Interviewer: The starting design is an 85-residue minibinder against a DUF2513 domain-containing protein from Ruminococcus.

Target sequence: MKLNYDCVRELLLTLEENLVMDDSLSFPSLTLKQVCEKMPDFSRADIAYASTKLLEAEYIEANSIESDSKIIKIVYSSITYEGHQYLDSIRDSKLWNTVKKNAKALTFELVKKLAEIYVVNQFTP

Starting design: NPPPPGTPAGRRQARLERYARVLLQILDALIEEFYQEVVAFVEQLAREQGFSEAKKQRILSILKEEKDKVQAPSRQEVIDAVMAQ

Backbone model:
Amino acid sequence: MKLNYDCVRELLLTLEENLVMDDSLSFPSLTLKQVCEKMPDFSRADIAYASTKLLEAEYIEANSIESDSKIIKIVYSSITYEGHQYLDSIRDSKLWNTVKKNAKALTFELVKKLAEIYVVNQFTP
Amino acid sequence: NPPPPGTPAGRRQARLERYARVLLQILDALIEEFYQEVVAFVEQLAREQGFSEAKKQRILSILKEEKDKVQAPSRQEVIDAVMAQ
């Protein structure tokens, strides 16, 4: 399954906004269901997969409850220090859109080249 | 010229360079992922249409040459774009 980098970025922004410690100093939490409700543009599968990769990277703290090789529930507790630094690198929307535009432009050149190769190779063994 | 490392401006420059490195790593990952999808498409096409191994390898070699020509922006170019905002 491909990692959706837009989903990763939006997940971190959603956690930053909603995992708020108030003056009671209670530890905040969110569930996978709550996160999905706040991120309607992304599938539950994309959000869950992004969560597993952020856990592997130690960018978030969360408890994943699993049964029969299936995620039952995720409870998010925090973004780690390294997760905050990563988010700071990608949070600016103009820079993020610039990265995506460059990726799209560069991949379009590969598509053009494949089409050229396909045409040429119709006439060669 | 980069500011001296021990100054406030030097620390900001180091932070901007870290941001650019992460963004370029993501860009490289997206390009590589697409390249692997193109390779998988050629492999599938070769099986379906019965390409000779020589023809398949020629196509893959040309695609690798084109992928290797891909010029991502430098870290400094990314930093300059950040500073212009």

How does it sit?

Designer: Structures and binding effects here are all computed predictions, with no experimental measurements behind them. Two binder helices lie across a largely helical, hydrophobic surface. The first sets V22, L23, I26, L27 and L30 against target residues including Y5, Y86, I90, W96, V99 and A103, then runs on toward target L110 and L114. The second brings I59, I62 and L63 to target I117.

Interviewer: What does I62V do?

Designer: Predicted binding stays about the same. Valine is a carbon shorter than isoleucine but still reaches target I117 from the second helix, so that carbon seems dispensable. The starting design remains the parent.

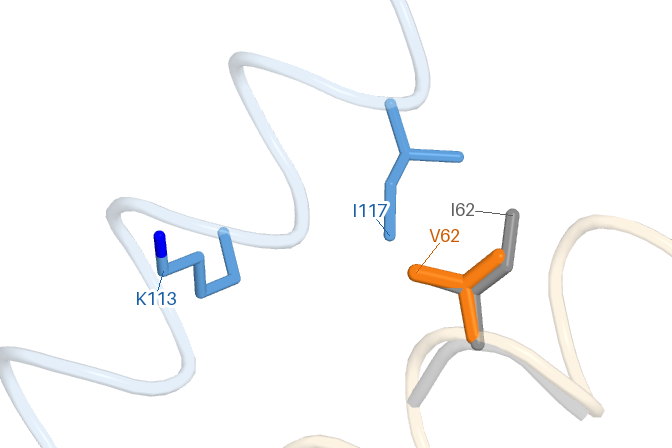
I62V beside target K113 and I117, with the old side chain gray, the new one orange and target residues blue. The close-ups each come from a single predicted structure, whose polar contacts are dashed; the text counts only contacts that most of the models share.

Interviewer: And Q85D, in the binder?

Designer: No real change in binding is predicted. This terminal glutamine rests against target K94. Aspartate could attract that lysine, but its placement is uncertain, and the mutation is set aside.

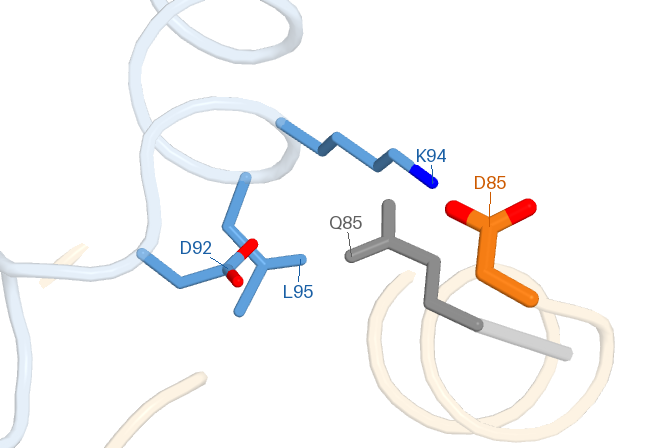
Binder Q85D with target D92, K94 and L95.

Interviewer: How about A29P?

Designer: It is predicted to weaken binding. The alanine only grazes target Y5, and the mutant has no reliable pose. Proline lacks a backbone amide hydrogen, so it probably disturbs the first helix.

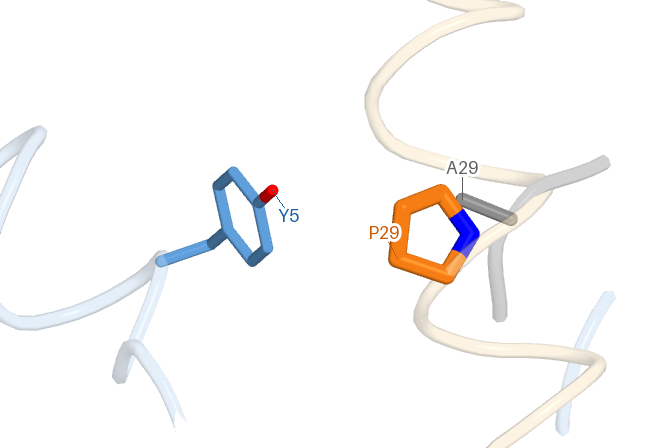
A29P near target Y5.

Interviewer: What happens with F34P+E66Y?

Designer: The pair is predicted to impair binding. In the parent, F34 covers target T107, L110 and V111, while E66 reaches from the second helix to target L110 and K113. The new contacts are unclear. A mid-helix proline is suspect, but this mutant cannot separate the mutations.

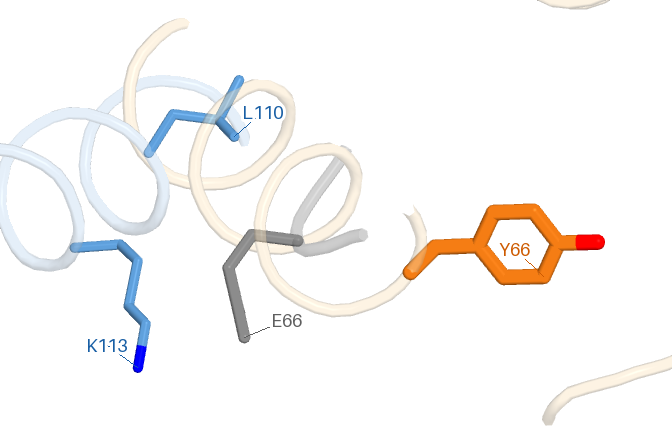
E66Y with target L110 and K113, the mutant overlaid on the parent's pose.

Interviewer: What about K55E?

Designer: It leaves predicted binding essentially unchanged. The second-helix lysine hydrogen-bonds to the backbone of target N121 and T124 and touches P125. Glutamate cannot donate those bonds, which suggests this parent can spare them, though the mutant's pose is uncertain. Lysine stays.

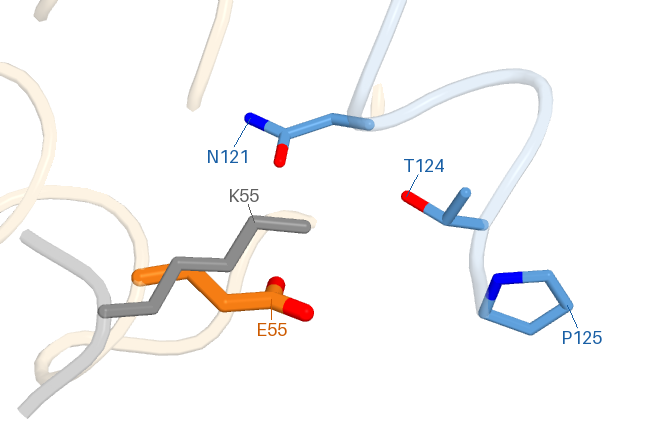
K55E with target N121, T124 and P125.

Interviewer: And F34Y?

Designer: Binding is predicted to hold steady. Tyrosine keeps the ring that lies over target T107, L110 and V111 and adds a hydroxyl. Whether it sits the same way is unresolved, and the parent is unchanged.

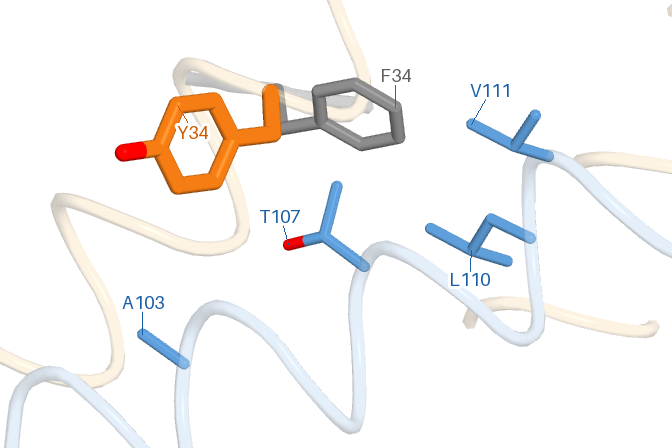
F34Y with target A103, T107, L110 and V111.

Interviewer: How does R18F fare?

Designer: About level with the parent in predicted binding, so it is not kept. The first-helix arginine leans on target Q85 and hydrogen-bonds to its backbone. Phenylalanine cannot make that bond, and with no dependable pose, I can't say whether its ring compensates.

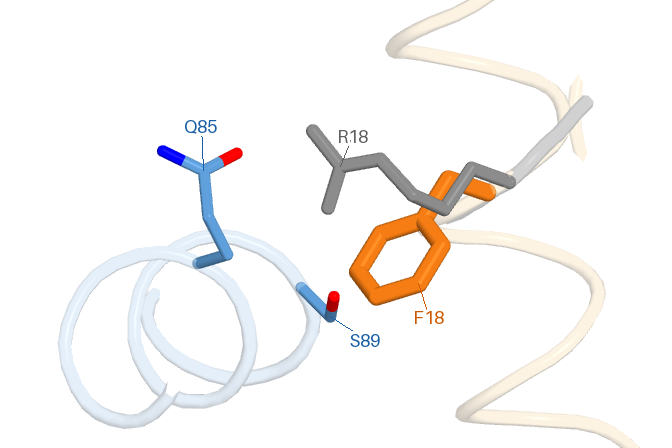
R18F with target Q85 and S89.

Interviewer: What comes of Y19N+L27Y?

Designer: Together they make little difference to predicted binding, and neither is kept. Binder Y19 lies against target D88 and S89, and L27 against target V99, N102 and A103. One side chain shrinks and the other grows. Their placement is uncertain, and opposing effects could cancel.

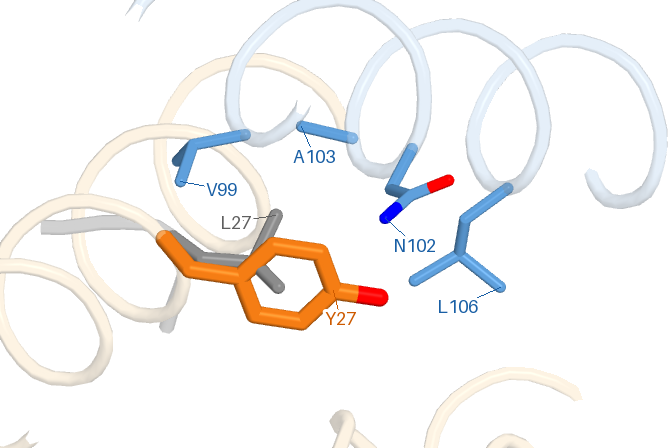
L27Y with target V99, N102, A103 and L106.

Interviewer: And Q85H in the binder?

Designer: No appreciable shift in binding is predicted. Histidine retains the contact with target K94 and adds L95. Meanwhile, binder L23 loses target L95, and binder R58 loses its hydrogen bond to the backbone of target P125. That looks like an even trade, and glutamine stays.

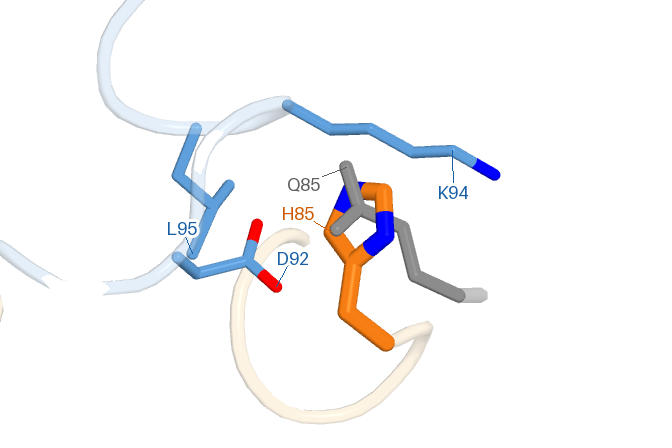
Binder Q85H with target D92, K94 and L95.

Interviewer: What does E37D do?

Designer: It is predicted to strengthen binding, and this mutant becomes the parent. Both acids form a salt bridge from the first helix to target K2, so the contacts don't explain the gain. The shorter aspartate may give up less flexibility in making it.

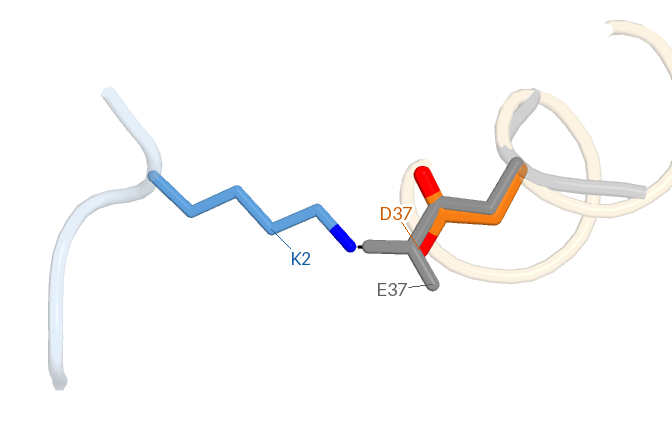
E37D with target K2.

Interviewer: How about L30T?

Designer: That mutation is predicted to impair binding. Leucine sits against target Y5 and A103. Threonine's position is uncertain, but it is shorter, more polar and less suited to a helix, so it probably fills this spot poorly.

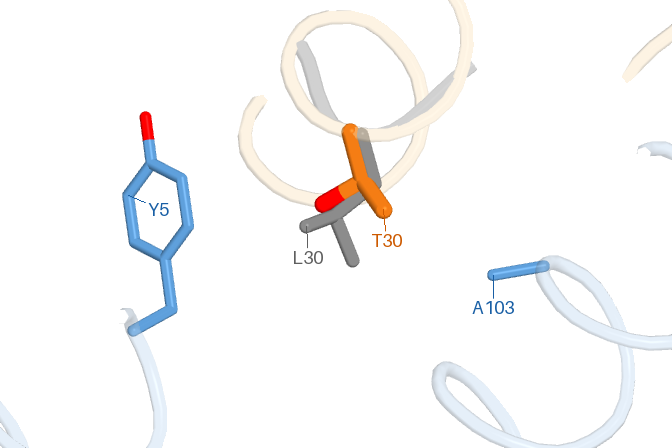
L30T with target Y5 and A103.

Interviewer: And F34P alone?

Designer: It is predicted to weaken binding sharply. The ring over target T107, L110 and V111 is gone, and no trustworthy pose emerges. I suspect damage to the helix. Proline could therefore account for the earlier double mutant's loss, although the parent differs.

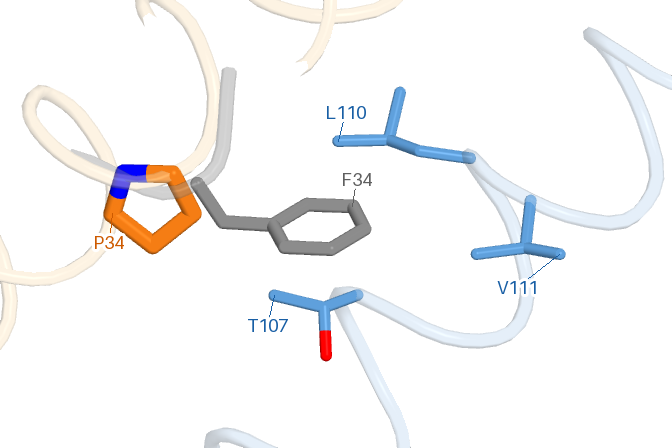
F34P with target T107, L110 and V111, the mutant overlaid on the parent's pose.

Interviewer: What about L63R?

Designer: The mutant is predicted to impair binding severely. Leucine nestles against target L114 and I117. Arginine cannot be placed with confidence, but bringing a charge between those hydrocarbon side chains would likely be costly.

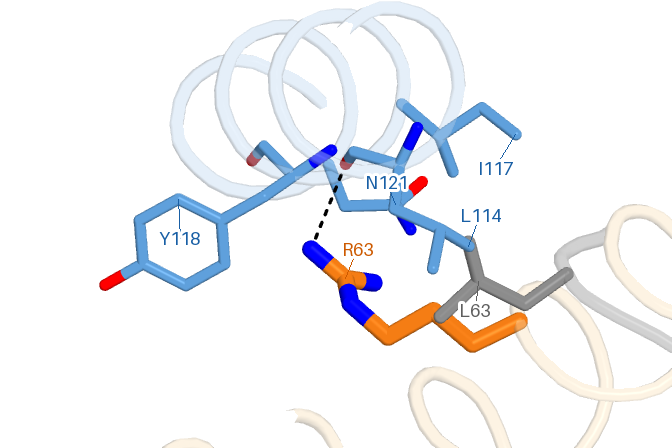
L63R with target L114, I117, Y118 and N121.

Interviewer: And F34K?

Designer: Lysine is predicted to improve binding, so it joins E37D in the parent. It keeps the contact with target T107 but gives up L110 and V111, while binder L63 picks up target K113. The ring is evidently dispensable. Perhaps a flexible, helix-friendly residue lets the helices settle better, which would also fit tyrosine's indifference and proline's cost.

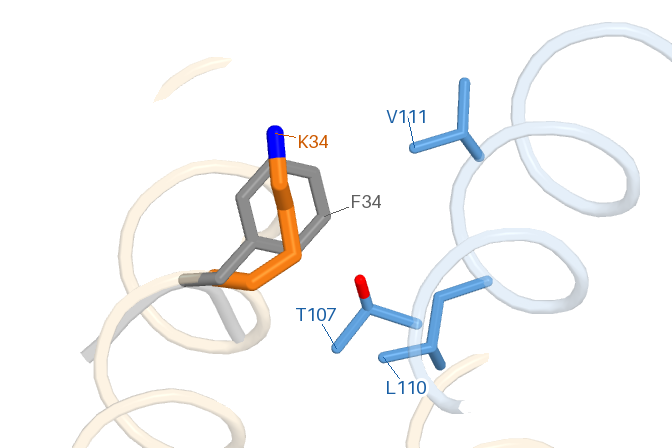
F34K with target T107, L110 and V111.

Interviewer: What happens with V42L+E66L?

Designer: They are predicted to weaken binding greatly. Binder V42 just brushes target L114. Binder E66 lies against target L110 and K113, close to the like-charged E109. Removing that repulsion sounds helpful, yet the mutant has no reliable pose, and either mutation could be responsible.

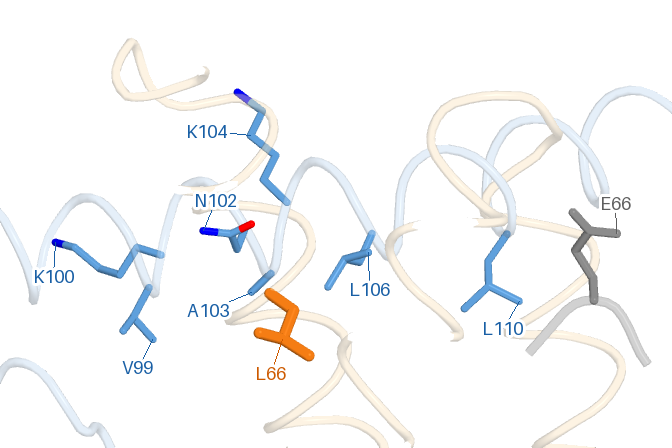
E66L with target V99, K100, N102, A103, K104, L106 and L110, the mutant overlaid on the parent's pose.

Interviewer: How does I26W fare?

Designer: It is predicted to impair binding substantially. Isoleucine fits against the rings of target Y5 and W96. Tryptophan is hydrophobic too, but much bulkier, so crowding is a plausible cause, though its pose is undetermined.

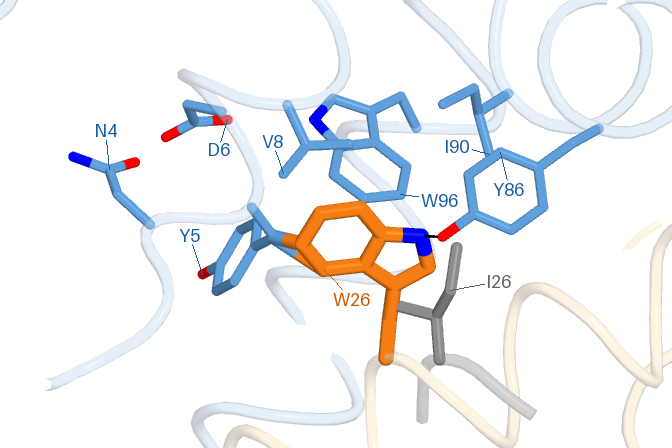
I26W with target N4, Y5, D6, V8, Y86, I90 and W96.

Interviewer: And K55Q?

Designer: This one is predicted to weaken binding markedly. In this parent, lysine hydrogen-bonds to the backbone of target T124, and glutamine's placement is unclear. Losing that bond is an incomplete explanation, since K55E makes little difference to the starting design. The effect may depend on the parent.

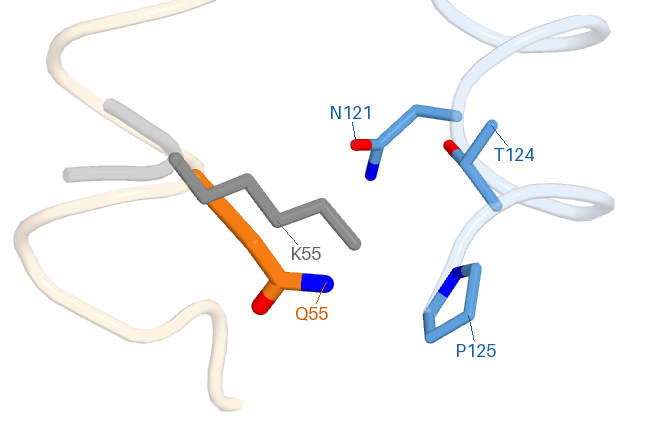
K55Q with target N121, T124 and P125.

Interviewer: What does Y19R+V38I do?

Designer: The pair is predicted to strengthen binding greatly, and both mutations enter the parent. Where tyrosine simply rests against target D88 and S89, arginine forms a salt bridge with D88 and still touches S89. Further along the first helix, position 38 trades target L114 for L110.

Other contacts shift too. Binder R18 gains a hydrogen bond to target Q85, L30 meets target Y5, and V42 meets target L114. Binder L27 loses target L106, and I31 and K34 lose target T107. The salt bridge is an appealing explanation, but this mutant alone cannot assign the credit.

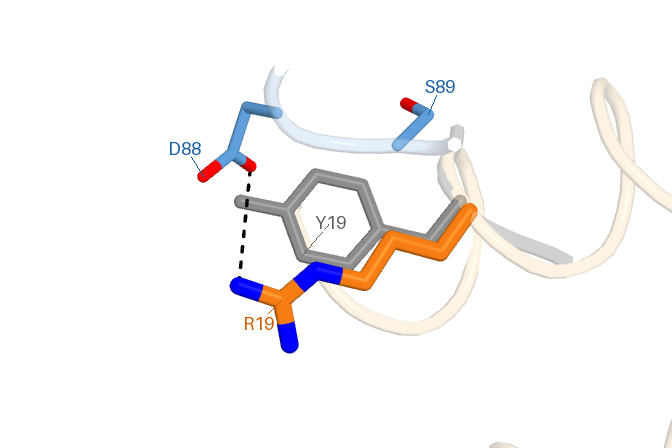
Y19R with target D88 and S89.

Interviewer: And R19F?

Designer: It is predicted to impair binding heavily, so arginine stays. Phenylalanine touches target D88 and S89 but cannot form the salt bridge. Binder R18 loses its hydrogen bond to target Q85, L23 loses target L95, and Y35 loses target L110. The contacts of binder L27 with target L106, and of I31 and K34 with target T107, return. Since I38 is unchanged, this isolates position 19 and suggests that its positive charge matters.

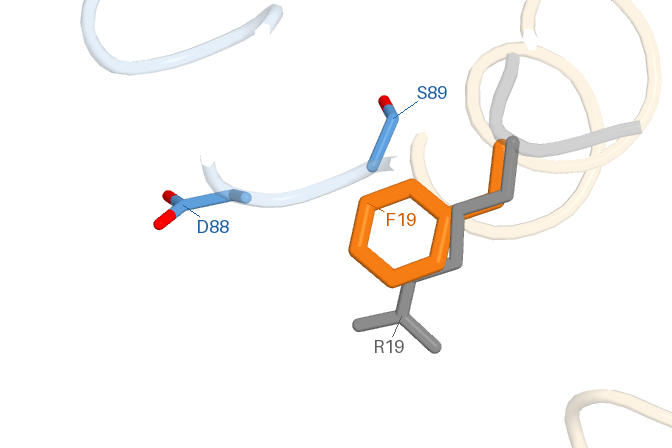
R19F with target D88 and S89.

Interviewer: Which design comes out best overall?

Designer: The one carrying Y19R+F34K+E37D+V38I. It is predicted to bind far more strongly than the starting design, and its interface is modelled with confidence.

Final design: NPPPPGTPAGRRQARLERRARVLLQILDALIEEKYQDIVAFVEQLAREQGFSEAKKQRILSILKEEKDKVQAPSRQEVIDAVMAQ

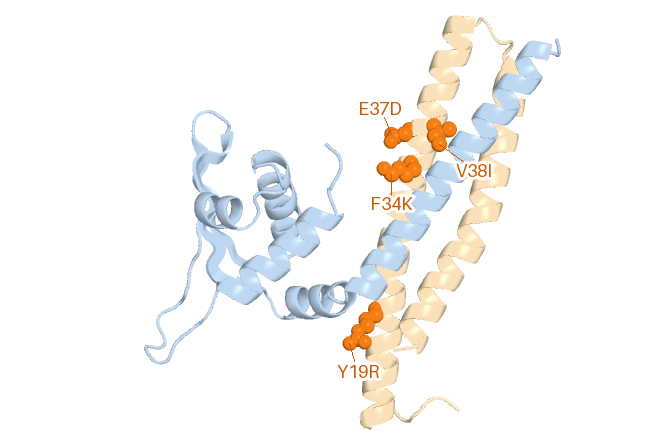
The final complex, with the target pale blue, the binder pale orange and side chains that differ from the start as orange spheres.

Interviewer: What does this target want from a binder?

Designer: The predictions favor a hydrophobic center with matched charges around it. On the binder's first helix, V22, L23, I26, L27 and L30 cover the surface formed by target Y5, Y86, I90, W96, V99 and A103. Binder I38, F41, V42, I59, I62 and L63 continue over target L110, L114 and I117. Medium-sized aliphatic side chains suit positions 26, 30 and 63, and position 62 tolerates valine.

Around that center, they favor arginine at binder position 19, which joins R18 in pairing with target D88, and aspartate at 37 opposite target K2. Binder E77 also pairs with target K101, though no mutant tests it. Position 34 does better with lysine than with phenylalanine, and lysine is the safer choice at 55.

They argue against proline in the first helix, tryptophan at 26, threonine at 30, arginine at 63, phenylalanine at 19, glutamine at 55 and the V42L+E66L combination.